User: The target is a globin domain-containing protein from Pseudomonadales.

Target sequence: MNHSELINLSLEQAVAALGDPTDPVFELMYTRHPELKEFLREDNSWQNYMIQEILQNLMAMSEDPSVALAIIRDMTQHHQMIGITAETFKGLYQALLDTIVPVLSGPLRDEMVTLWQDTINRINHSVDSAF

Starting minibinder sequence: MLTKEELKEMFAQFLEKSDKVIEAALPVKDDDDLSKKDKRERIIDLFEDGFPYRVEFLKIFRRYSRDRSDERRRRRRRR

The two are predicted to dock like this:
């Protein structure tokens, strides 16, 4: 099974177990980075847009990393302008991983987990050079 | 459906829109009359106006890549 198919399988399992992961991911983020609560608004739909964007980027990394990484570098510029540190930015990918990995199962589980970790490591290296 | 050149043009437009959002944010960032909280809120508002276009571009890019993969598999099944 190629990387794109592994990511898709992992997302199918995550949706089946969790539905929309936005709330559990941001609950972890606020626990680990309580200063982020200053970004809360009356309408927090931006949280779902951020989750959609990072999920699409993770899937795009399996298809063409150069386009995905260019969009990630654009995201880092925007976050840097509002005072988000590189460590906090990377923390969102870690919180997503920590939310999804526990619900993965089956004979391909270790391959899916390894692919998620490798993909996030590649993203984190690009983030570190953009900040 | 999309050609490589059409996708390349869409990506250039994506980068141009991102540059314009940053350009709009710089005067807010540099405004000494605004509090730190006010700067952040205005800059976030500018970014939220542009946020959906990044998601939509990524969806289009992924569809383009999937269609190329499916076409290659169909060609390998023929001769």
């Amino acid at each position: 099974m190629n990387h794109s198919e592994l990511i898709n399988l992992s997302l199918e399992q995550a949706v089946a177990a969790l539905g929309d992961p936005t709330d559990p991911v941001f609950e972890l983020m606020y626990t680990r980075h309580p200063e982020l609560k200053e970004f809360l608004r009356e309408d927090n739909s931006w949280q779902n847009y951020m989750i959609q964007e990072i999920l699409q980027n993770l899937m795009a990394m399996s298809e063409d990393p150069s386009v995905a990484l260019a969009i990630i570098r654009d995201m880092t510029q925007h976050h840097q302008m509002i005072g988000i540190t590189a460590e906090t930015f990377k923390g969102l990918y870690q919180a997503l991983l920590d939310t999804i990995v526990p619900v993965l199962s089956g004979p391909l589980r270790d391959e899916m987990v390894t692919l998620w970790q490798d993909t996030i490591n590649r993203i984190n290296h690009s983030v570190d050079s953009a900040f | 459906m999309l050609t490589k050149e059409e996708l390349k043009e869409m990506f250039a437009q994506f980068l141009e829109k991102s540059d314009k959002v940053i350009e709009a944010a710089l005067p807010v960032k540099d405004d000494d009359d605004l509090s730190k909280k006010d700067k952040r809120e205005r800059i976030i508002d500018l970014f939220e106006d542009g946020f959906p276009y990044r998601v939509e571009f990524l969806k289009i890019f992924r569809r383009y890549s999937r269609d190329r993969s499916d076409e290659r598999r169909r060609r390998r099944r023929r001769r």

Expert: All structures and binding outcomes here are computed predictions of the interface, with no experimental support.

User: I'm deciding whether to order the variant with p.Arg40Ile and p.Lys59Leu, both in the binder's helix 2. Is it predicted to bind better or worse than the starting design?

Expert: The start has no reliable pose on the target, so neither old residue has known contacts. Predicted binding is about the same, and the start remains the best design so far. The variant also lacks a dependable pose.

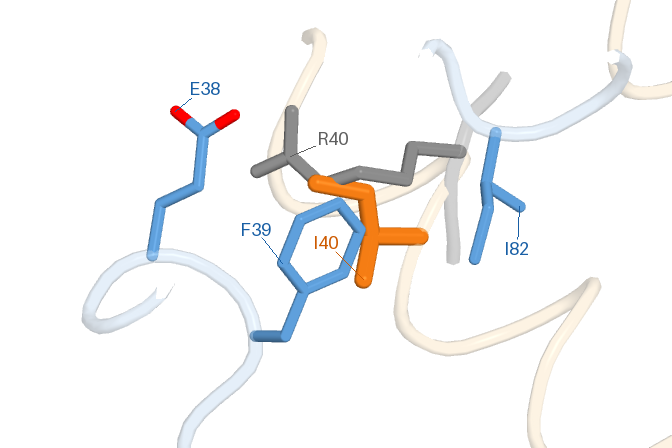
The p.Arg40Ile swap, with the old side chain gray, the new one orange, and target Glu38, Phe39 and Ile82 blue. Here and below, any dashes link polar atoms that lie close in one sampled model; the text follows the consensus of the predictions, so the two can differ.

User: Should p.Ala25Leu and p.Lys29Tyr, in helix 1, go into the affinity-maturation round?

Expert: Neither original residue can be placed against the target. The pair seems to undermine predicted binding, so no. With the pose still uncertain, contacts cannot explain why.

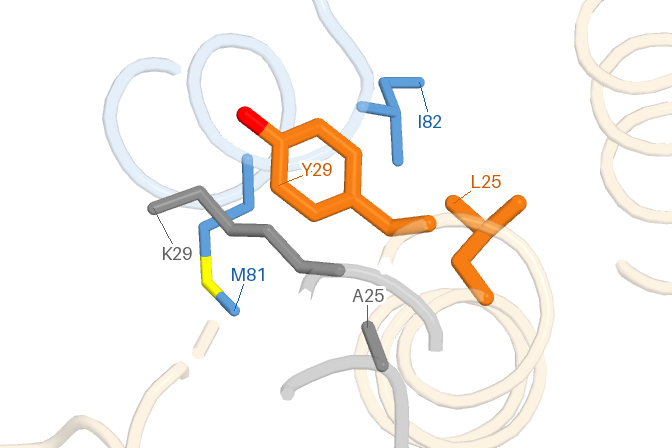
The p.Ala25Leu and p.Lys29Tyr swaps, with target Met81 and Ile82.

User: Is the p.Arg62Lys variant, altered in helix 2, expected to lose affinity?

Expert: Binder Arg62 has no established partner. Yes, predicted affinity is lost. The swap keeps the positive charge, and there is no trustworthy pose to suggest a cause.

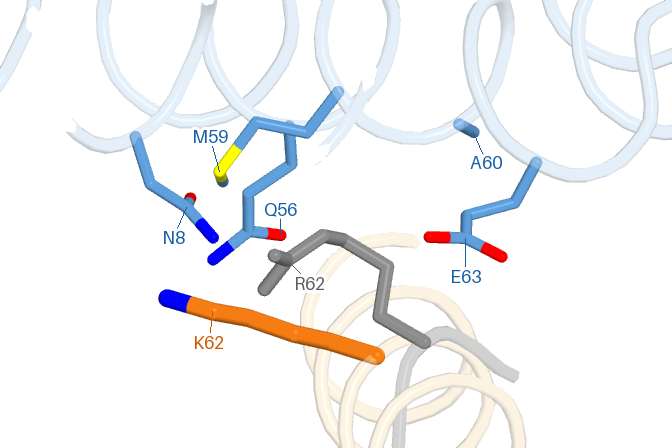
The p.Arg62Lys swap, with target Gln56, Met59, Ala60 and Glu63.

User: In the model, do p.Phe51Gln and p.Leu58Phe in helix 2 tighten or loosen the complex?

Expert: What the old residues touch is unknown. The swaps loosen the modelled complex. One trades a ring for a polar group and the other adds a ring, but their effects cannot be separated, and the pose stays unresolved.

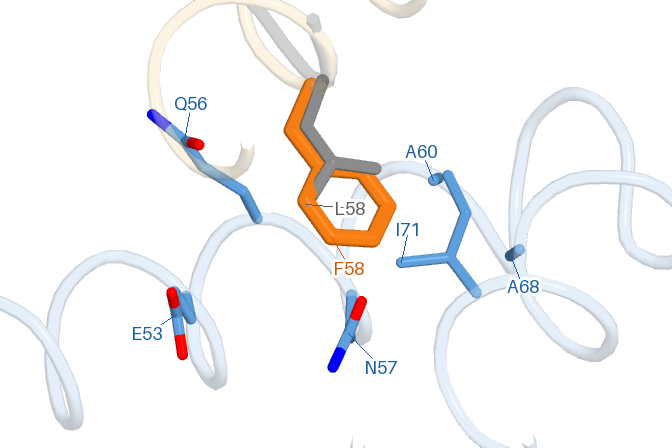
The p.Leu58Phe swap, with target Glu53, Gln56, Ala60 and Ile71.

User: Is computed binding diminished with p.Arg54Pro and p.Leu58Met, also in helix 2?

Expert: Neither position has assignable contacts. Yes, predicted binding is diminished, again without a firm pose. Proline may disrupt the helix, though the methionine could also contribute.

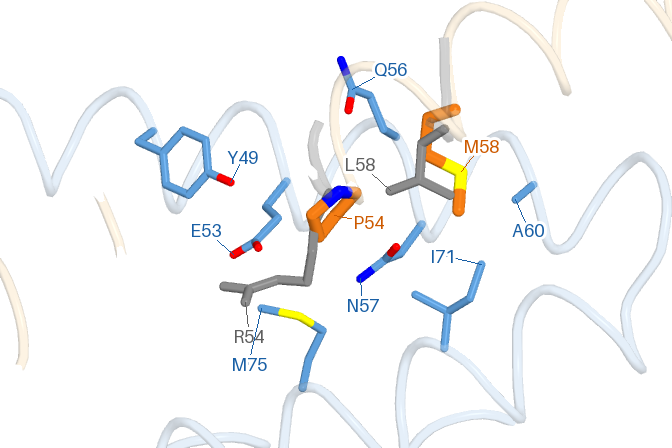
The p.Arg54Pro and p.Leu58Met swaps, with target Tyr49, Glu53, Gln56 and Ile71.

User: If p.Arg40Glu in helix 2 were adopted, would it be worth keeping?

Expert: Binder Arg40 has no reliable contacts in the starting design. No, predicted binding declines. The charge is reversed, but the placement is too uncertain to tie the loss to a target residue.

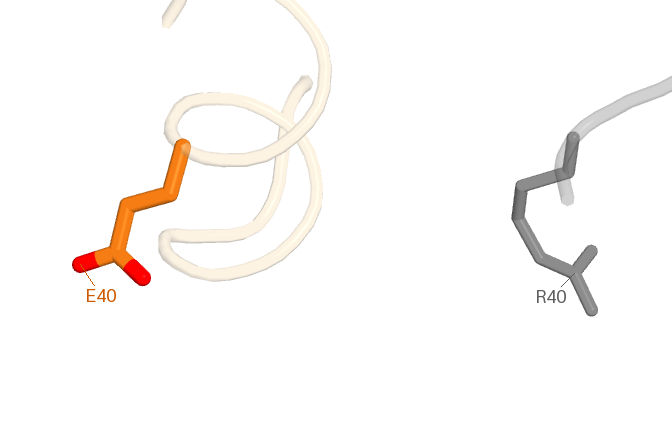
The p.Arg40Glu swap, with the old binder laid onto the new pose and no target residue close enough to draw.

User: Is the p.Phe61Arg variant, changed in helix 2, expected to bind better or worse than the best design so far?

Expert: The partners of binder Phe61 are undetermined. Worse; predicted binding drops. Replacing an aromatic ring with a charge may cost hydrophobic packing, though no credible pose shows this.

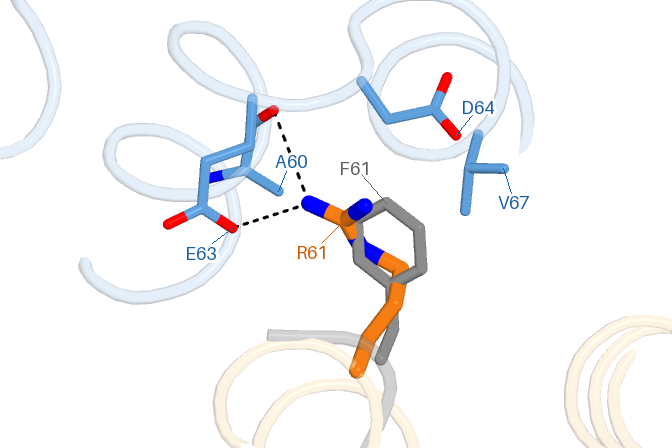
The p.Phe61Arg swap, with target Ala60, Glu63, Asp64 and Val67.

User: Should p.Lys29Val in helix 1 and p.Phe51Leu in helix 2 go into affinity maturation?

Expert: Neither old side chain has a defined contact. The swaps are optional; predicted binding seems unaffected. The pose remains unsettled, and the start is still the best design so far.

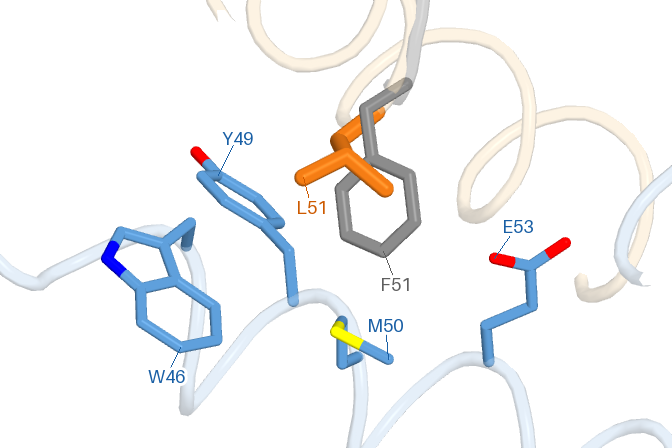
The p.Phe51Leu swap, with target Trp46, Tyr49, Met50 and Glu53.

User: Does the variant with p.Ile22Val in helix 1 and p.Glu48His in helix 2 lose predicted affinity?

Expert: The original contacts are again unknown. No, predicted affinity is roughly preserved. The binder still finds no convincing position, and neither swap is carried forward.

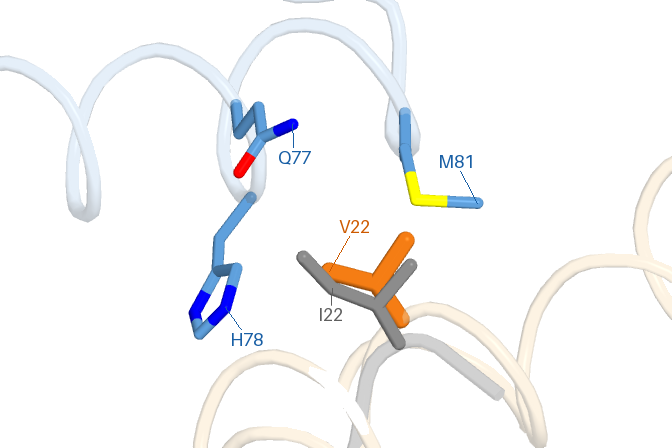
The p.Ile22Val swap, with target Gln77, His78 and Met81.

User: Do p.Lys8Arg and p.Phe11Leu, in helix 1, tighten or loosen the modelled complex?

Expert: Neither old residue has an identifiable partner. The swaps tighten the modelled complex greatly, making this the best design so far. The pose is now well defined: binder Arg8 hydrogen-bonds to target Ser66, and binder Leu11 rests against target Val67. Arginine offers more hydrogen-bond donors, and leucine may fit where a rigid ring does not, but neither can be credited alone.

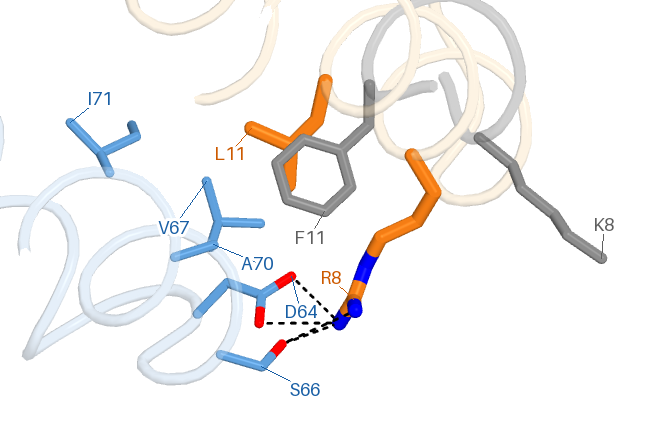
The p.Lys8Arg and p.Phe11Leu swaps, with target Asp64, Ser66, Val67, Ala70 and Ile71.

User: Is modelled binding diminished with p.Ile43Ala and p.Ile44Phe in helix 2?

Expert: Binder Ile43 touches target Ile82, while binder Ile44 lies against target Phe39, Arg41 and Ile82. Yes, predicted binding is sharply diminished, so both isoleucines stay. The variant has no reliable pose. Shrinking one side chain while enlarging its neighbour may spoil the fit to this largely hydrophobic patch.

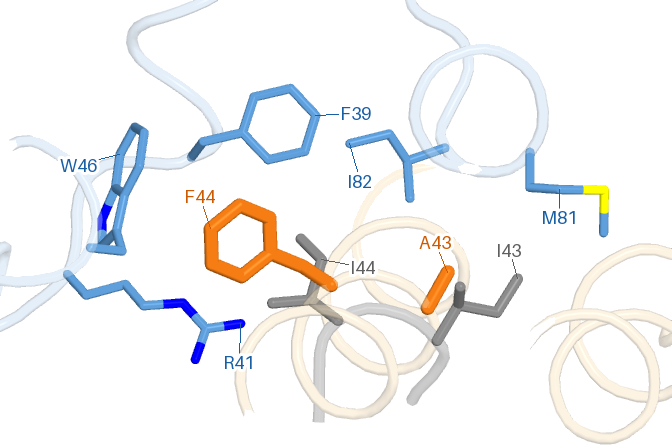
The p.Ile43Ala and p.Ile44Phe swaps, with target Phe39, Arg41, Trp46, Met81 and Ile82.

User: Would p.Phe51Thr in helix 2 be worth keeping for predicted binding?

Expert: Binder Phe51 sits against target Trp46 and Tyr49. No, predicted binding declines. Threonine reaches only Tyr49, and binder Ile44 and Val55 lose contact with target Arg41 and Tyr49, respectively. A small polar side chain probably covers this aromatic surface poorly.

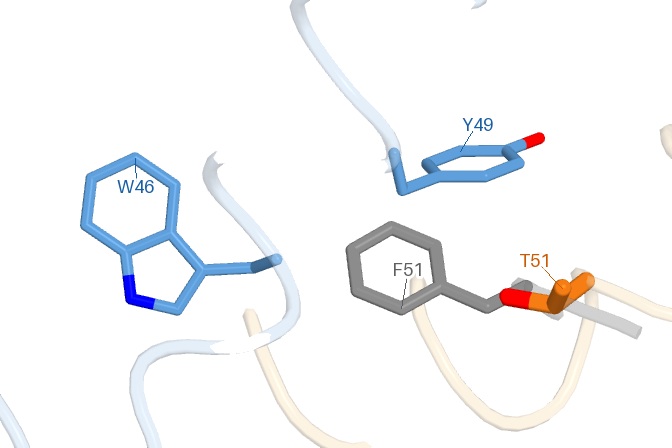
The p.Phe51Thr swap, with target Trp46 and Tyr49.

User: Is the p.Ser65Met variant, altered in helix 2, predicted to bind better or worse than the best design so far?

Expert: Binder Ser65 only grazes target Glu63. Better; predicted binding improves, and the swap is carried forward. Methionine packs against target Gln56 and Ala60, probably filling space that serine cannot reach. Binder Phe14 gains contact with target Asp74, while target Gln56 gains a hydrogen bond to the backbone of binder Leu58 and loses its contact with binder Phe61.

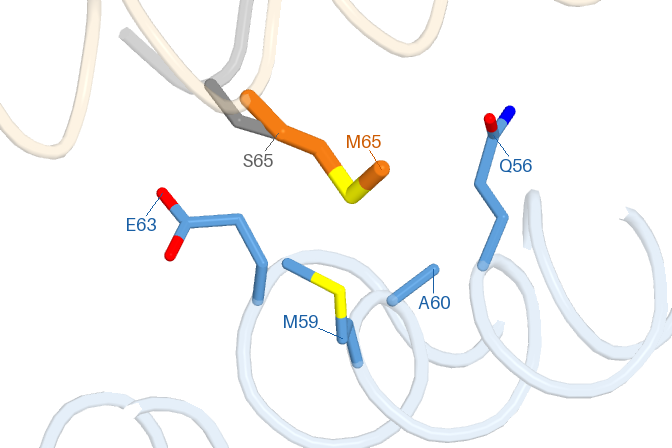
The p.Ser65Met swap, with target Gln56, Met59, Ala60 and Glu63.

User: Should p.Lys29Glu in helix 1 and p.Glu48Pro in helix 2 enter the maturation round?

Expert: Binder Lys29 leans on target Met81, and binder Glu48 forms a salt bridge with target Arg41. No; the pair seems to undermine predicted binding severely, and the pose becomes uncertain. Proline lacks the backbone hydrogen-bond donor a helix needs and may distort helix 2, although the charge reversal could also matter.

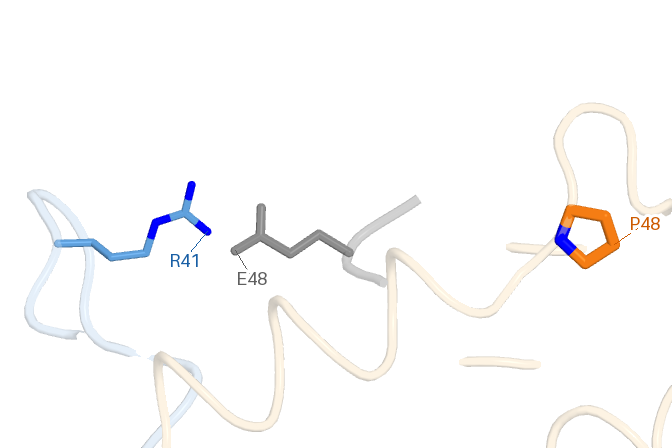
The p.Glu48Pro swap, with the variant laid onto the earlier design's pose and target Arg41 drawn.

User: Is the variant with p.Val55Ile and p.Arg62Leu in helix 2 expected to lose affinity?

Expert: Binder Val55 has no consistent target contact, and binder Arg62 hydrogen-bonds to target Gln56. Yes, much predicted affinity is lost, so neither swap is kept.

The new isoleucine meets target Gln52 and Glu53, and the leucine meets target Gln56, Met59 and Ala60. Binder Phe57 picks up target Val67, and binder Phe61 trades target Ile71 for Asp64. The hydrogen bonds from binder Arg62, Arg8 and the Leu58 backbone all disappear. The added packing probably fails to repay those losses, with each swap's share unclear.

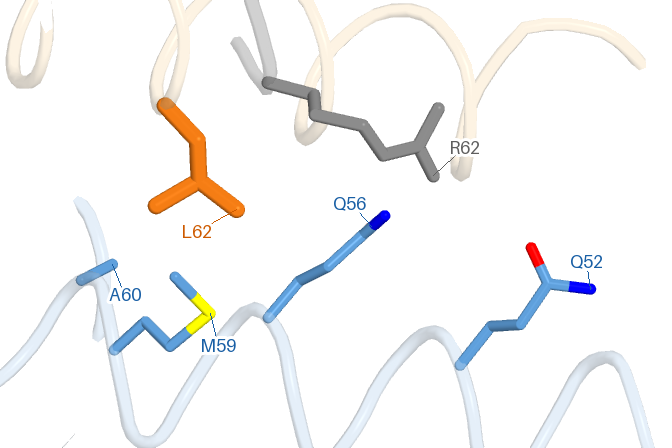
The p.Arg62Leu swap, with target Gln52, Gln56, Met59 and Ala60.

User: In the model, do p.Ile22Leu in helix 1 and p.Glu48Ile in helix 2 tighten or loosen the complex?

Expert: Binder Ile22 touches target Gln77, His78 and Met81, and binder Glu48 pairs with target Arg41. The swaps tighten the modelled complex, and this becomes the best design so far.

Binder Leu22 keeps the same partners, while binder Ile48 replaces the salt bridge with packing against target Arg41 and Trp46. Binder Ala25 now reaches target Met81, and binder Phe61 regains target Gln56. Covering the tryptophan may be worth more than the charge pair, though the leucine could share the credit.

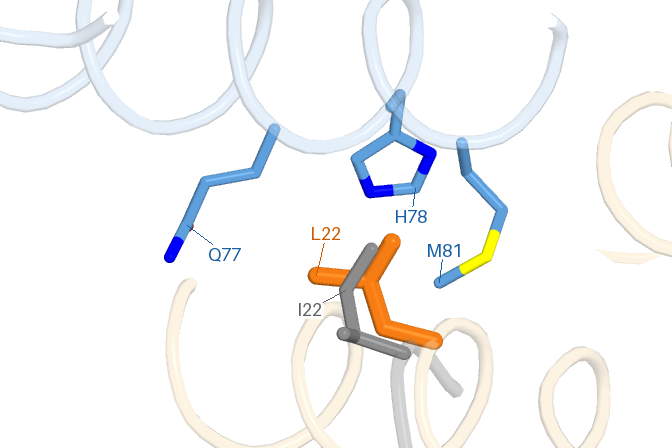
The p.Ile22Leu swap, with target Gln77, His78 and Met81.

User: Is computed binding diminished in the p.Arg54His variant?

Expert: Binder Arg54, in helix 2, forms salt bridges with target Glu53 and Asp74. Yes, predicted binding is diminished, so arginine stays. Histidine makes only a hydrogen bond to Glu53, and is probably too short and too weakly charged to bridge both acids. Binder Asp19 also ends up near the like-charged target Asp74, and binder Phe61 loses target Gln56.

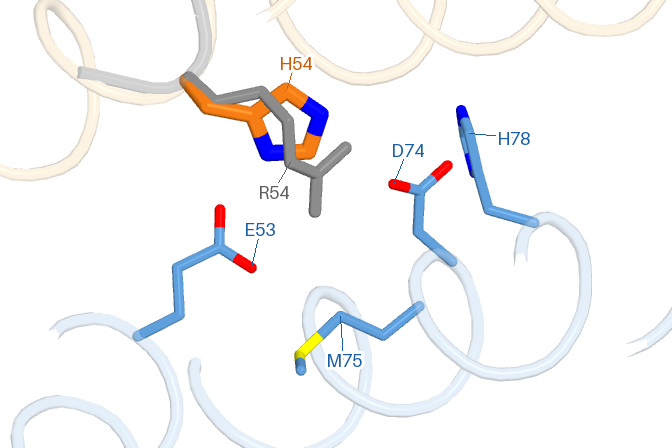
The p.Arg54His swap, with target Glu53, Asp74, Met75 and His78.

User: If p.Ile44Phe were adopted alone, would it be worth keeping?

Expert: Binder Ile44, in helix 2, contacts target Phe39, Arg41 and Ile82. Not especially; predicted binding barely changes, and isoleucine stays.

Phenylalanine keeps those partners and adds target Trp46. Binder Lys4 gains a salt bridge to target Asp64, binder Arg40 reaches target Ile82, and binder Leu58 shifts from target Glu53 to Gln52, all without clear benefit. This tolerance suggests that p.Ile43Ala drives the loss when the two are paired, although the surrounding design differs.

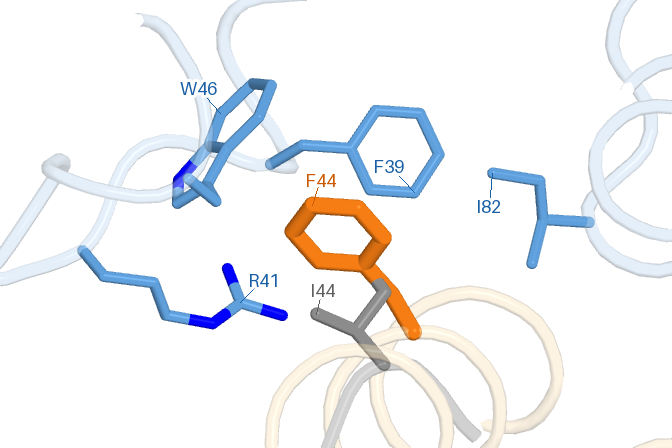
The p.Ile44Phe swap, with target Phe39, Arg41, Trp46 and Ile82.

User: Is a variant with p.Phe14Met in helix 1 and p.Phe47Leu in helix 2 expected to bind better or worse than the best design so far?

Expert: Binder Phe14 just brushes target Ile71 and Asp74, while binder Phe47 nestles against target His78, Met81 and Ile82. Worse; predicted binding drops, and both swaps are set aside.

The methionine skims only Ile71, and the leucine retains only His78. Binder Leu11 gains target Ile71, but binder Phe61 loses target Gln56, and binder Asp19 nears the like charge of target Asp74. Reduced coverage of target Met81 and Ile82 is a plausible cause, though neither swap is tested alone.

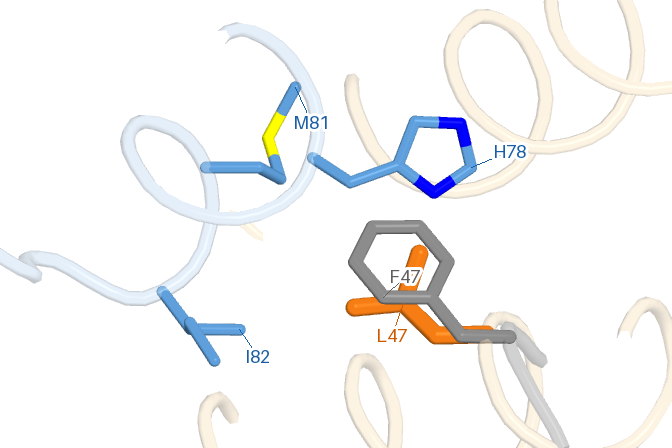
The p.Phe47Leu swap, with target His78, Met81 and Ile82.

User: Which design is best overall?

Expert: It carries p.Lys8Arg, p.Phe11Leu, p.Ile22Leu, p.Glu48Ile and p.Ser65Met. It is predicted to bind far better than the start, with a confidently modelled interface.

Final sequence: MLTKEELREMLAQFLEKSDKVLEAALPVKDDDDLSKKDKRERIIDLFIDGFPYRVEFLKIFRRYMRDRSDERRRRRRRR

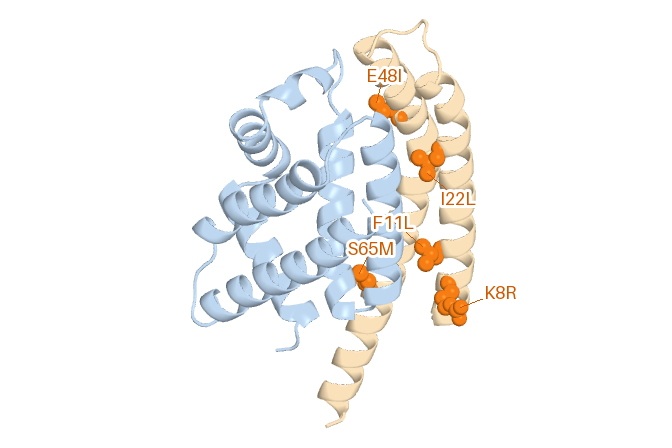
The whole final complex, with the target pale blue, the binder pale orange, and side chains that differ from the start as orange spheres.

User: What does this target want from a binder?

Expert: The predictions favor two helices presenting a broad hydrophobic face. Binder Leu22, Ile43 and Phe47 together cover target His78, Met81 and Ile82. Binder Ile44, Ile48 and Phe51 cover target Phe39, Arg41, Trp46 and Tyr49, with either isoleucine or phenylalanine tolerated at binder position 44. Binder Leu11, Phe57 and Phe61 meet target Val67 and Ile71, and a long nonpolar side chain at binder position 65 reaches target Gln56, Met59 and Ala60.

They also favor well-placed charges, notably binder Arg54 between target Glu53 and Asp74. In the final model, binder Arg40, Asp45, Arg72 and Arg76 pair with target Glu38, Arg41, Glu63 and Glu5, respectively.

The predictions argue against threonine at binder position 51 and histidine at 54. Less directly, from paired swaps or uncertain poses, they disfavor helical prolines, smaller side chains at 43 and 47, glutamate at 40, arginine at 61, and replacing binder Arg62. Extra packing appears most useful when it preserves the existing hydrogen bonds.